What a small binder needs at a patch of a molybdenum cofactor carrier

Our target is the molybdenum cofactor carrier from Magnetococcus, a protein whose family binds the molybdenum cofactor; the chain shown may be one domain of it. The binder is a minibinder of 64 residues. No experiment has checked any of what follows: the structures and the effects of the mutations are all computed predictions.

Target sequence: MLKKIISGGQTGVDRGALDAALSQGLLCGGWVPANRRAEDGPIPPRYPVRALVRGGYLVRNRLNVQDSDATLIITDGALSGGTARSVEFARRLGRPFLVLQITRCLQDADLLIKLCQWLKVYDVQVLNVAGPRESRKPGIYQLTRQFLVQLIKRSQDPCPLDQPYEGTPHNAL
Starting binder sequence: FLEKALKSKNPEIREIAEPFEEVYKFVLKLNGYAMPEEQYKFIIRHLRNYLKARGLLSEDDDDE

Structure prediction before any mutation:
Amino acid sequence: MLKKIISGGQTGVDRGALDAALSQGLLCGGWVPANRRAEDGPIPPRYPVRALVRGGYLVRNRLNVQDSDATLIITDGALSGGTARSVEFARRLGRPFLVLQITRCLQDADLLIKLCQWLKVYDVQVLNVAGPRESRKPGIYQLTRQFLVQLIKRSQDPCPLDQPYEGTPHNAL
Amino acid sequence: FLEKALKSKNPEIREIAEPFEEVYKFVLKLNGYAMPEEQYKFIIRHLRNYLKARGLLSEDDDDE
Repeated sequence: MLKKIISGGQTGVDRGALDAALSQGLLCGGWVPANRRAEDGPIPPRYPVRALVRGGYLVRNRLNVQDSDATLIITDGALSGGTARSVEFARRLGRPFLVLQITRCLQDADLLIKLCQWLKVYDVQVLNVAGPRESRKPGIYQLTRQFLVQLIKRSQDPCPLDQPYEGTPHNAL
Repeated sequence: FLEKALKSKNPEIREIAEPFEEVYKFVLKLNGYAMPEEQYKFIIRHLRNYLKARGLLSEDDDDE
């Protein structure tokens, strides 16, 4: 069951993922560059992210892939820059990954169901989310936040299909 | 391995394997041909672990 979303704290997709998690009471975090650097200034303290002592966007991306069970790339267009590097890191580290073209895939009525199945079959508890910054792809923050709110809600649904809802600190048996 | 699980005579194994096949197809559709062998390895690793946790795969079968 999904328990935590991490990202690099940048504007756009990264920030949308953190805000979606915060709005739904899901744990969030992730590595961010030294000094909490982002294109809109230092990342606000309310985000429970961890700044590198030393290093920039590339080191941050590698650590976030490493510290997660899977990586979801949310984009609209070709992969470029650090987002393409996150796919490379996931491949080299043996982590599952998925590239989601957010505007095109919103036409797929089963997208949330299939994505929840993706999280389930890989037993994803910590999801790394990556994608372009807001200045590169204006509007991607809101699309990401709204989409991930729905994904979080569906992933937390105590569906009786496979197992009962986990409501205790230990298994009842 | 996936094909074997989908064709298993045990209907519980088939029902477990079907979501894994659907996810594999979903990943290939979205990621295109990017690393299909690695995607298959991820799916197989998790399906094997899932079956093992339910006592539907003995360690003798895969030497895990």

The site on the target combines a strand, Phe97 to Val99, with the loop just before it, Gly94 to Pro96, and helical residues including Arg91, Leu111, Lys114, Leu115, Gln117, Trp118, Val121 and Tyr122. It is largely greasy, with positive charge at Arg91 and Lys114. In the starting model, the binder's helix 2 lays Phe20, Val23, Phe26, Val27, Leu30 and Asn31 across the strand and helices. Helix 3 brings Glu38, Phe42, Ile43 and His46 to Arg91, the loop and Tyr122, and Met35 sits between the two helices. Each step changes the current lead, and only a favorable step replaces it.

Step 1 is Pro19→Arg + Ile43→Ser, on binder helices 2 and 3. The pair is computed to be neutral, so the lead stays. Pro19 only grazes target Val121, and Arg19 finds no lasting partner. Ile43 rests on target Tyr122, while Ser43 hardly reaches it. Presumably neither original side chain contributes enough here for its loss to matter much.

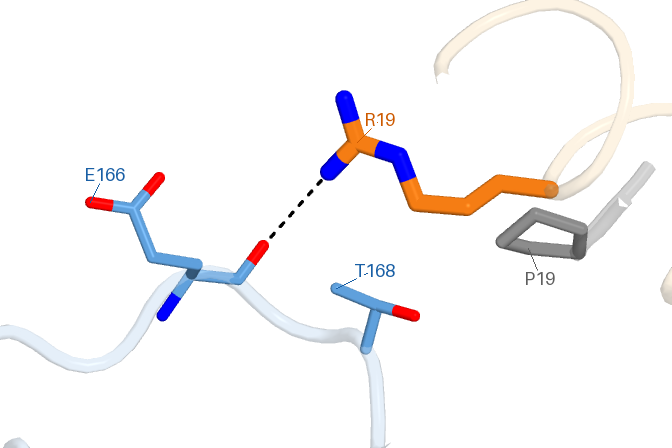
Close-up of Pro19→Arg, with the old side chain gray, the new one orange and target residues Glu166 and Thr168 blue. Throughout, dashed lines are the polar contacts of just the one model drawn; the discussion ignores those that don't recur across predictions.

Step 2 is Phe26→Gln + Glu38→Asp. Together these are computed to be unfavorable, and the lead stays. In the lead, Phe26 sits among target residues Leu98, Leu111, Lys114 and Leu115, and Glu38 lies against Arg91. The model finds no reliable placement for the variant, so its new contacts can't be read. A likely factor is that polar Gln suits the greasy surroundings of position 26 less well than Phe.

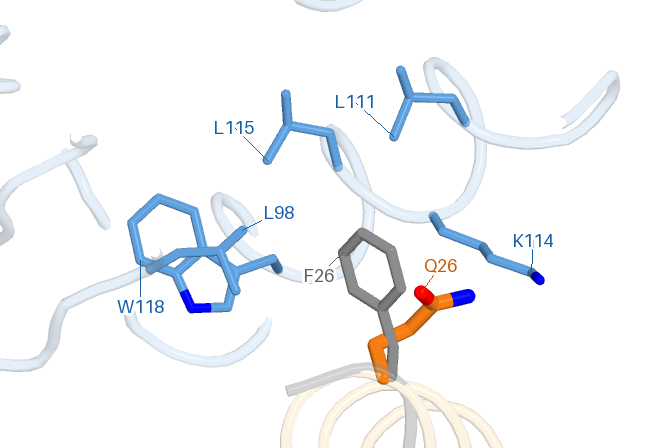
Close-up of Phe26→Gln, laid onto the earlier design's pose, with target residues Leu98, Leu111, Lys114, Leu115 and Trp118.

Step 3 is Val23→Ile + Phe42→Met, and it is computed to be neutral. The lead is unchanged. Ile23 touches the same target residues as Val23: Gln117, Trp118 and Val121. Met42 likewise keeps Phe42's contacts with Gly94, Arg95, Pro96 and Tyr122. One nonpolar side chain replaces another at both places, which probably explains the even result.

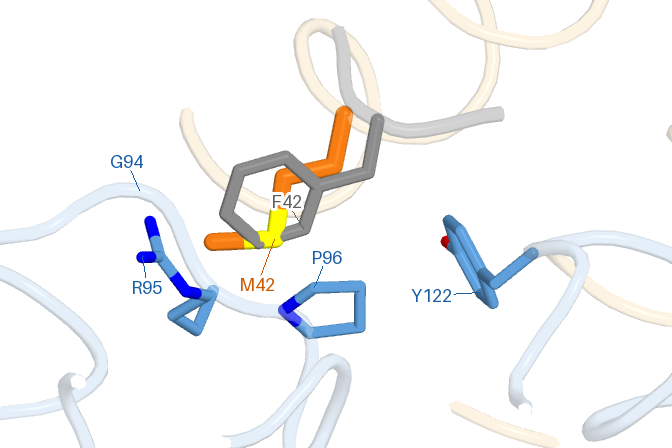
Close-up of Phe42→Met beside target residues Gly94, Arg95, Pro96 and Tyr122.

With step 4 we take Val27→Tyr + His46→Trp. This too is computed to be neutral, and we keep the lead. Tyr27 stays on target Leu98, adds contact with Trp118, and hydrogen-bonds to Trp118 and to the backbone of Phe97. Trp46 still covers Tyr122 but gives up His46's contact with Val121 and its hydrogen bond to the Tyr122 backbone. Gains and losses may simply offset each other.

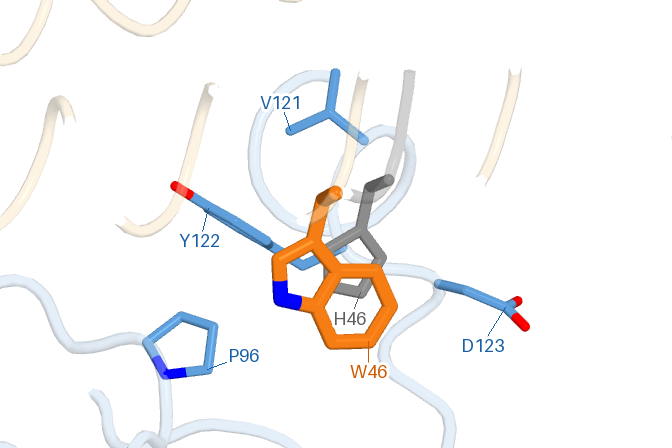
Close-up of His46→Trp near target residues Pro96, Val121, Tyr122 and Asp123.

Step 5 is Val23→Ala + Ile43→Arg, computed to be unfavorable, so the lead holds. Val23 had filled space against Gln117, Trp118 and Val121 of the target, and Ile43 had covered Tyr122. The variant has no dependable modelled placement. Ala is smaller than Val and would be expected to fill less of that space, though Arg43 may share the blame.

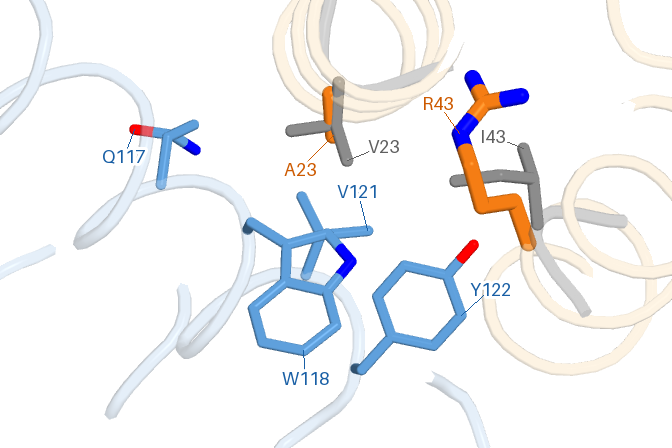
Close-up of Val23→Ala + Ile43→Arg by target residues Gln117, Trp118, Val121 and Tyr122.

Step 6 is Pro19→Ile + Leu30→Met, both on helix 2. The pair is computed to be favorable and becomes the current lead. Ile19 now rests on target Pro160 and Leu161, where Pro19 had only grazed Val121. Met30 keeps Leu98 and extends to Leu100 and Cys105. Nearby, Phe20 and Tyr50 also meet Leu161, and Tyr50 hydrogen-bonds to its backbone. The added nonpolar contact plausibly helps, but the two mutations are not separated.

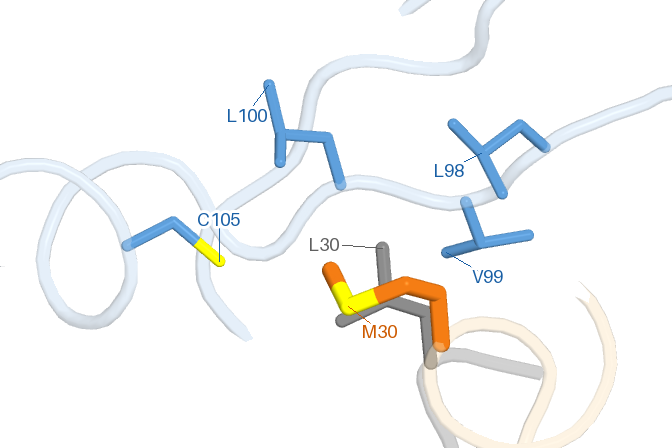
Close-up of Leu30→Met with target residues Leu98, Val99, Leu100 and Cys105.

Step 7 is Ile16→Phe + Phe26→Arg. It is computed to be strongly unfavorable, and the lead stays. Ile16 had only a light touch on target Leu161, whereas Phe26 was held among Leu98, Leu111, Lys114 and Leu115. No trustworthy arrangement emerges for the variant. Arg26 would bring positive charge towards Lys114, which is also positive, and that is a reasonable suspect.

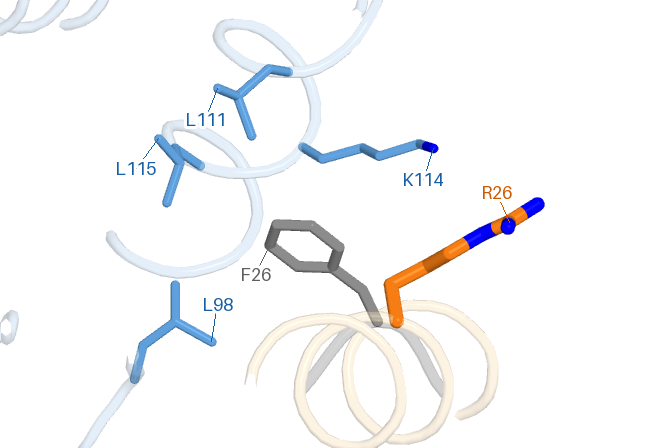
Close-up of Phe26→Arg, laid onto the earlier design's pose, with target residues Leu98, Leu111, Lys114 and Leu115.

Step 8 is Asn31→Met + His46→Phe, computed to be favorable, and we carry both forward. Asn31 had touched Phe97 and hydrogen-bonded to the backbones of Phe97 and Val99. Met31 gives up those bonds but spreads over Phe97, Leu98 and Val99. Phe46 keeps Tyr122 and adds Pro96, while the binder's Phe42 gains Phe97. More nonpolar contact is the likely benefit, shared between the two.

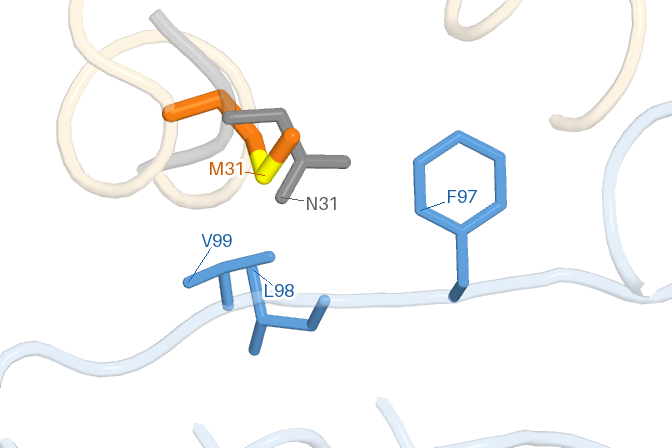
Close-up of Asn31→Met along target residues Phe97, Leu98 and Val99.

Step 9 is Val23→Asn + Phe46→His, and the pair is computed to be unfavorable. The lead remains. Asn23 hydrogen-bonds to the backbone of target Lys114 and still meets Trp118 and Val121, but loses Gln117. His46 keeps Phe46's contacts with Pro96 and Tyr122. Both replacements are more polar, and the new hydrogen bond apparently does not make up for that.

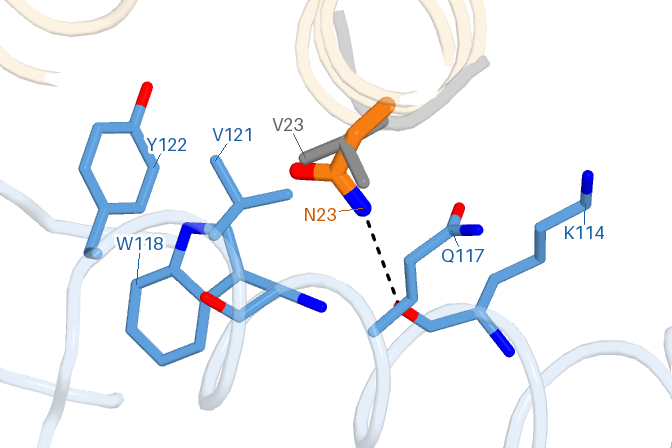
Close-up of Val23→Asn near target residues Lys114, Gln117, Trp118, Val121 and Tyr122.

Step 10 is Glu38→Ile + Arg45→Ile, on helix 3. It is computed to be strongly unfavorable, and we stay with the lead. There, Glu38 forms a salt bridge with target Arg91, and Arg45 hydrogen-bonds to the backbone of Gly94. The variant yields no believable placement. Ile can make neither interaction, so losing both is a sensible explanation, though not a divided one.

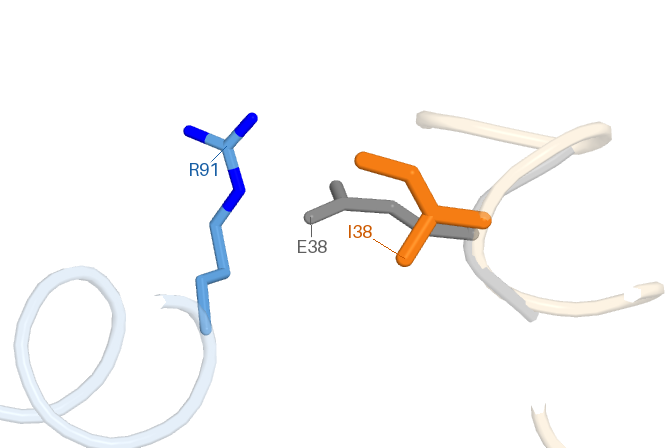
Close-up of Glu38→Ile, laid onto the earlier design's pose, with target residue Arg91.

Step 11 is Glu15→Arg + Phe42→Ile. This one is computed to be favorable, and it becomes the lead. Glu15 had no steady partner, while Arg15 hydrogen-bonds to the backbones of target Pro160 and Gln163. Ile42 keeps Pro96, Phe97 and Tyr122 but leaves Gly94 and Arg95. Elsewhere, Glu12 reaches Tyr165 and Gln39 reaches Phe97. The new hydrogen bonds may account for part of the gain.

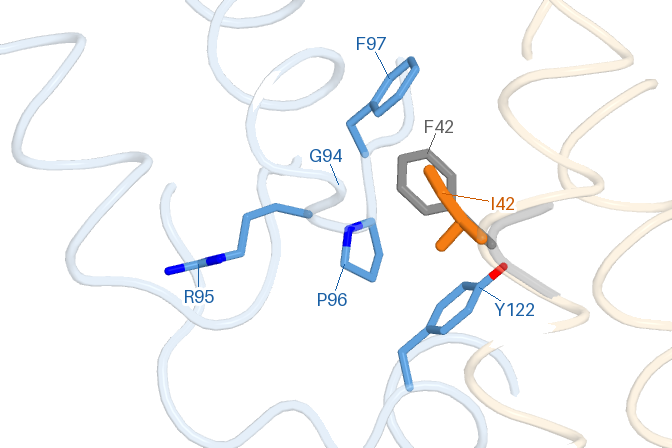
Close-up of Phe42→Ile by target residues Gly94, Arg95, Pro96, Phe97 and Tyr122.

Step 12 is Lys29→Tyr + Met30→Phe, computed to be strongly unfavorable, so nothing is carried forward. Lys29 barely met target Arg104. Met30 lay on Leu98, Leu100 and Arg104. The modelling gives no secure position for the variant, and the contacts alone cannot say which change hurts; a rigid aromatic ring at 30 may fit less easily than flexible Met.

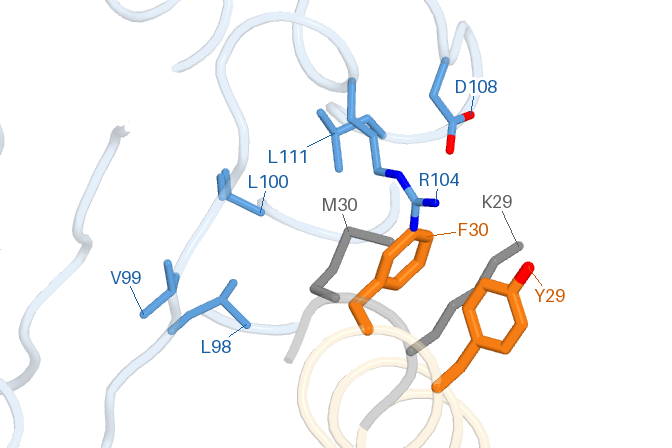
Close-up of Met30→Phe + Lys29→Tyr, laid onto the earlier design's pose, with target residues Leu98, Val99, Leu100, Arg104, Asp108 and Leu111.

Step 13 is Met31→His + Glu38→Asp. The pair is computed to be favorable and is now the current lead. His31 holds Met31's contacts with target Phe97, Leu98 and Val99 and adds a hydrogen bond to the Val99 backbone. Asp38 preserves the salt bridge with Arg91 and also touches Phe97. Polar interactions gained without giving up contact would fit the result.

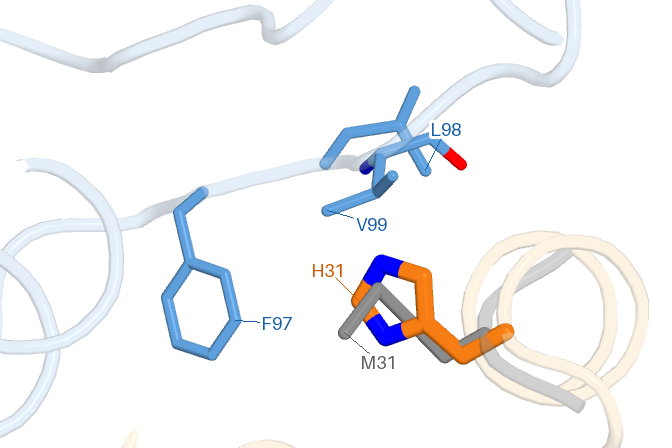
Close-up of Met31→His along target residues Phe97, Leu98 and Val99.

Step 14 is Phe20→Met + Tyr50→Met, which is computed to be unfavorable. The lead stands. Met20 keeps target Val121 but loses Leu161, and Met50 leaves Leu161 for a faint touch on Val121. Pro11 and Glu12 also come away from Tyr165, and Arg15 loses its bond to the Pro160 backbone. The loss of aromatic cover over Leu161 probably contributes.

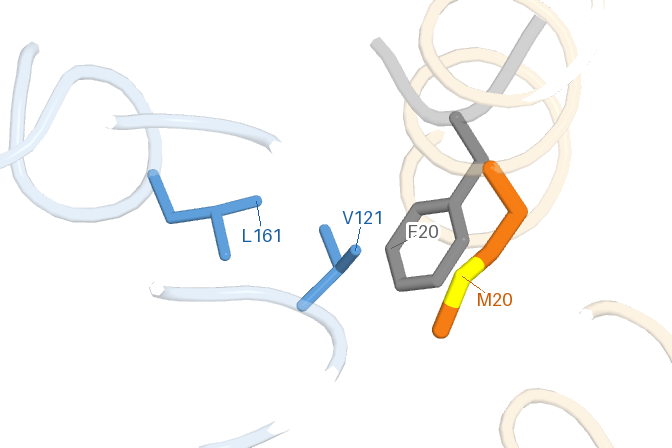
Close-up of Phe20→Met near target residues Val121 and Leu161.

Step 15 is Val27→Thr + Tyr50→Arg, computed to be neutral, with the lead retained. Thr27 still sits on target Leu98. Arg50 trades Leu161 for hydrogen bonds to the backbones of Lys120 and Val121. The contacts of Pro11 and Glu12 with Tyr165, and Arg15's bond to Pro160, disappear here as well. Arg50's new bonds may compensate.

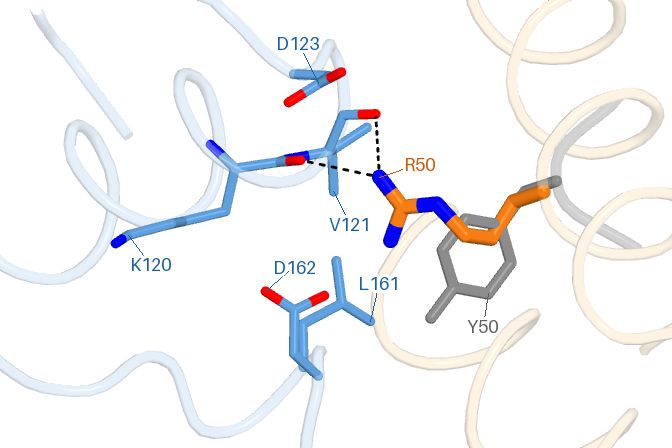
Close-up of Tyr50→Arg beside target residues Lys120, Val121, Asp123, Leu161 and Asp162.

Step 16 is Glu22→Met + Arg45→Leu. It is computed to be strongly unfavorable, and the lead does not move. Glu22 had little contact with target Gln117, but Arg45 was hydrogen-bonded to the Gly94 backbone. The variant lacks a settled modelled position. Leu cannot replace that hydrogen bond, a plausible part of the problem.

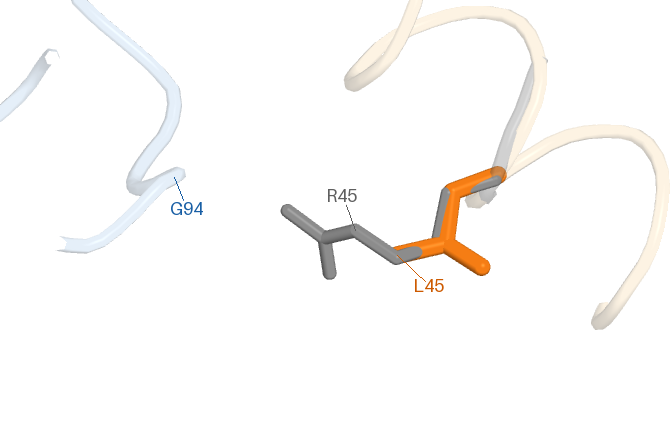
Close-up of Arg45→Leu, laid onto the earlier design's pose, with target residue Gly94.

Step 17 is Val23→Leu + Met30→Trp, again on helix 2. The outcome is computed to be strongly unfavorable, leaving the lead as it was. Leu23 exchanges target Gln117 for Tyr122 while keeping Trp118 and Val121. Trp30 leaves Leu98, keeps Leu100 and meets Arg104 and Leu111. The contacts around Tyr165 and Arg15's bond to Pro160 are lost too. Trp's bulk may be hard to accommodate at 30.

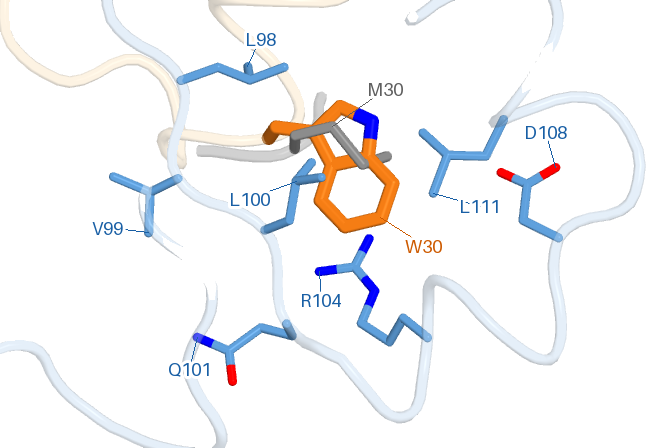
Close-up of Met30→Trp among target residues Leu98, Val99, Leu100, Gln101, Arg104, Asp108 and Leu111.

Step 18 is Phe26→Arg + Met35→Leu, computed to be strongly unfavorable; the lead stays. Arg26 now meets only target Lys114, having lost Leu98, Leu111 and Leu115. Leu35 retains Met35's contacts with Arg91 and Phe97. The whole binder shifts, and Arg15, Ile19 and Met30 each lose a contact. Like charges at Arg26 and Lys114 are the likeliest trouble.

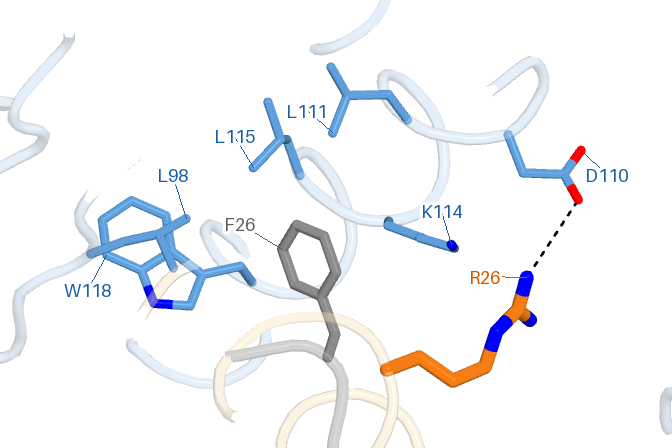
Close-up of Phe26→Arg by target residues Leu98, Asp110, Leu111, Lys114, Leu115 and Trp118.

Step 19 is Phe20→Ser + Asp38→Glu, and it is computed to be strongly unfavorable. The lead is kept. Ser20 scarcely meets target Val121 and loses Leu161. Glu38 keeps the salt bridge with Arg91 but leaves Phe97. Pro11, Arg15 and Ile19 lose contacts as well. Small, polar Ser probably covers this greasy spot poorly, though the pair leaves the shares unresolved.

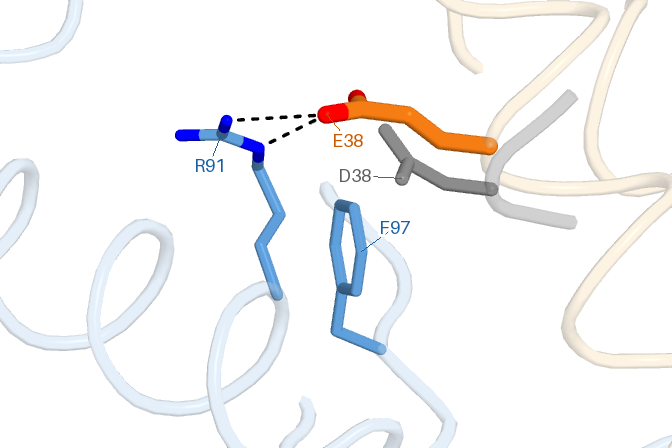
Close-up of Asp38→Glu with target residues Arg91 and Phe97.

The best design overall is therefore the lead from step 13, predicted to be far better than the start. It carries Arg15, Ile19, Met30, His31, Asp38, Ile42 and Phe46.

Best design sequence: FLEKALKSKNPEIRRIAEIFEEVYKFVLKMHGYAMPEDQYKIIIRFLRNYLKARGLLSEDDDDE

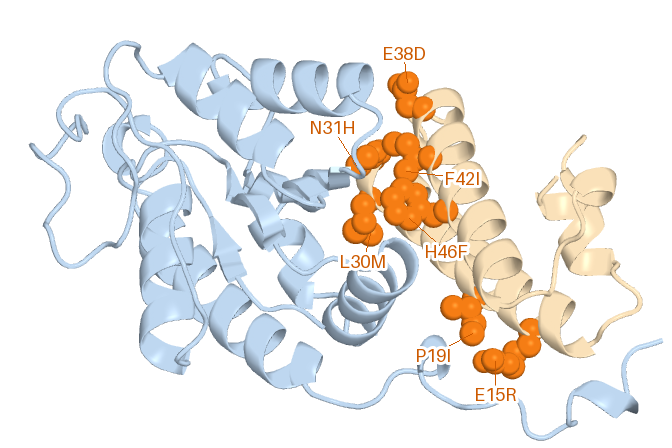
The whole final complex, with the target pale blue, the binder pale orange and the side chains that differ from the start as orange spheres.

So what does this target want from a binder? The predictions favor a nonpolar face on helix 2. Phe26 belongs among Leu98, Leu111, Lys114 and Leu115, and every pair that put Gln or Arg there did worse. Phe20 looks best kept as Phe, and position 23 as Val or Ile; Ala, Asn and Leu there all came in unfavorable pairs. Met suits position 30, where Phe and Trp appeared only in strongly unfavorable pairs. Ile19 and Arg15 add reach towards Pro160 to Gln163, each within a favorable pair. At position 31, His can both cover the strand and hydrogen-bond to it.

On helix 3, the models favor an acidic residue at 38 to pair with Arg91, and Arg at 45 to hydrogen-bond to Gly94. Position 42 accepts Phe, Met or Ile, all nonpolar, and Phe at 46 covers Pro96 and Tyr122. Positions 27, 43 and 50 look more forgiving, though not of every change. What to avoid, on these predictions, is positive charge near Lys114, loss of the polar partners at 38 and 45, and polar or undersized residues in the greasy center. Because the mutations came in pairs, each of these single-position lessons remains an inference.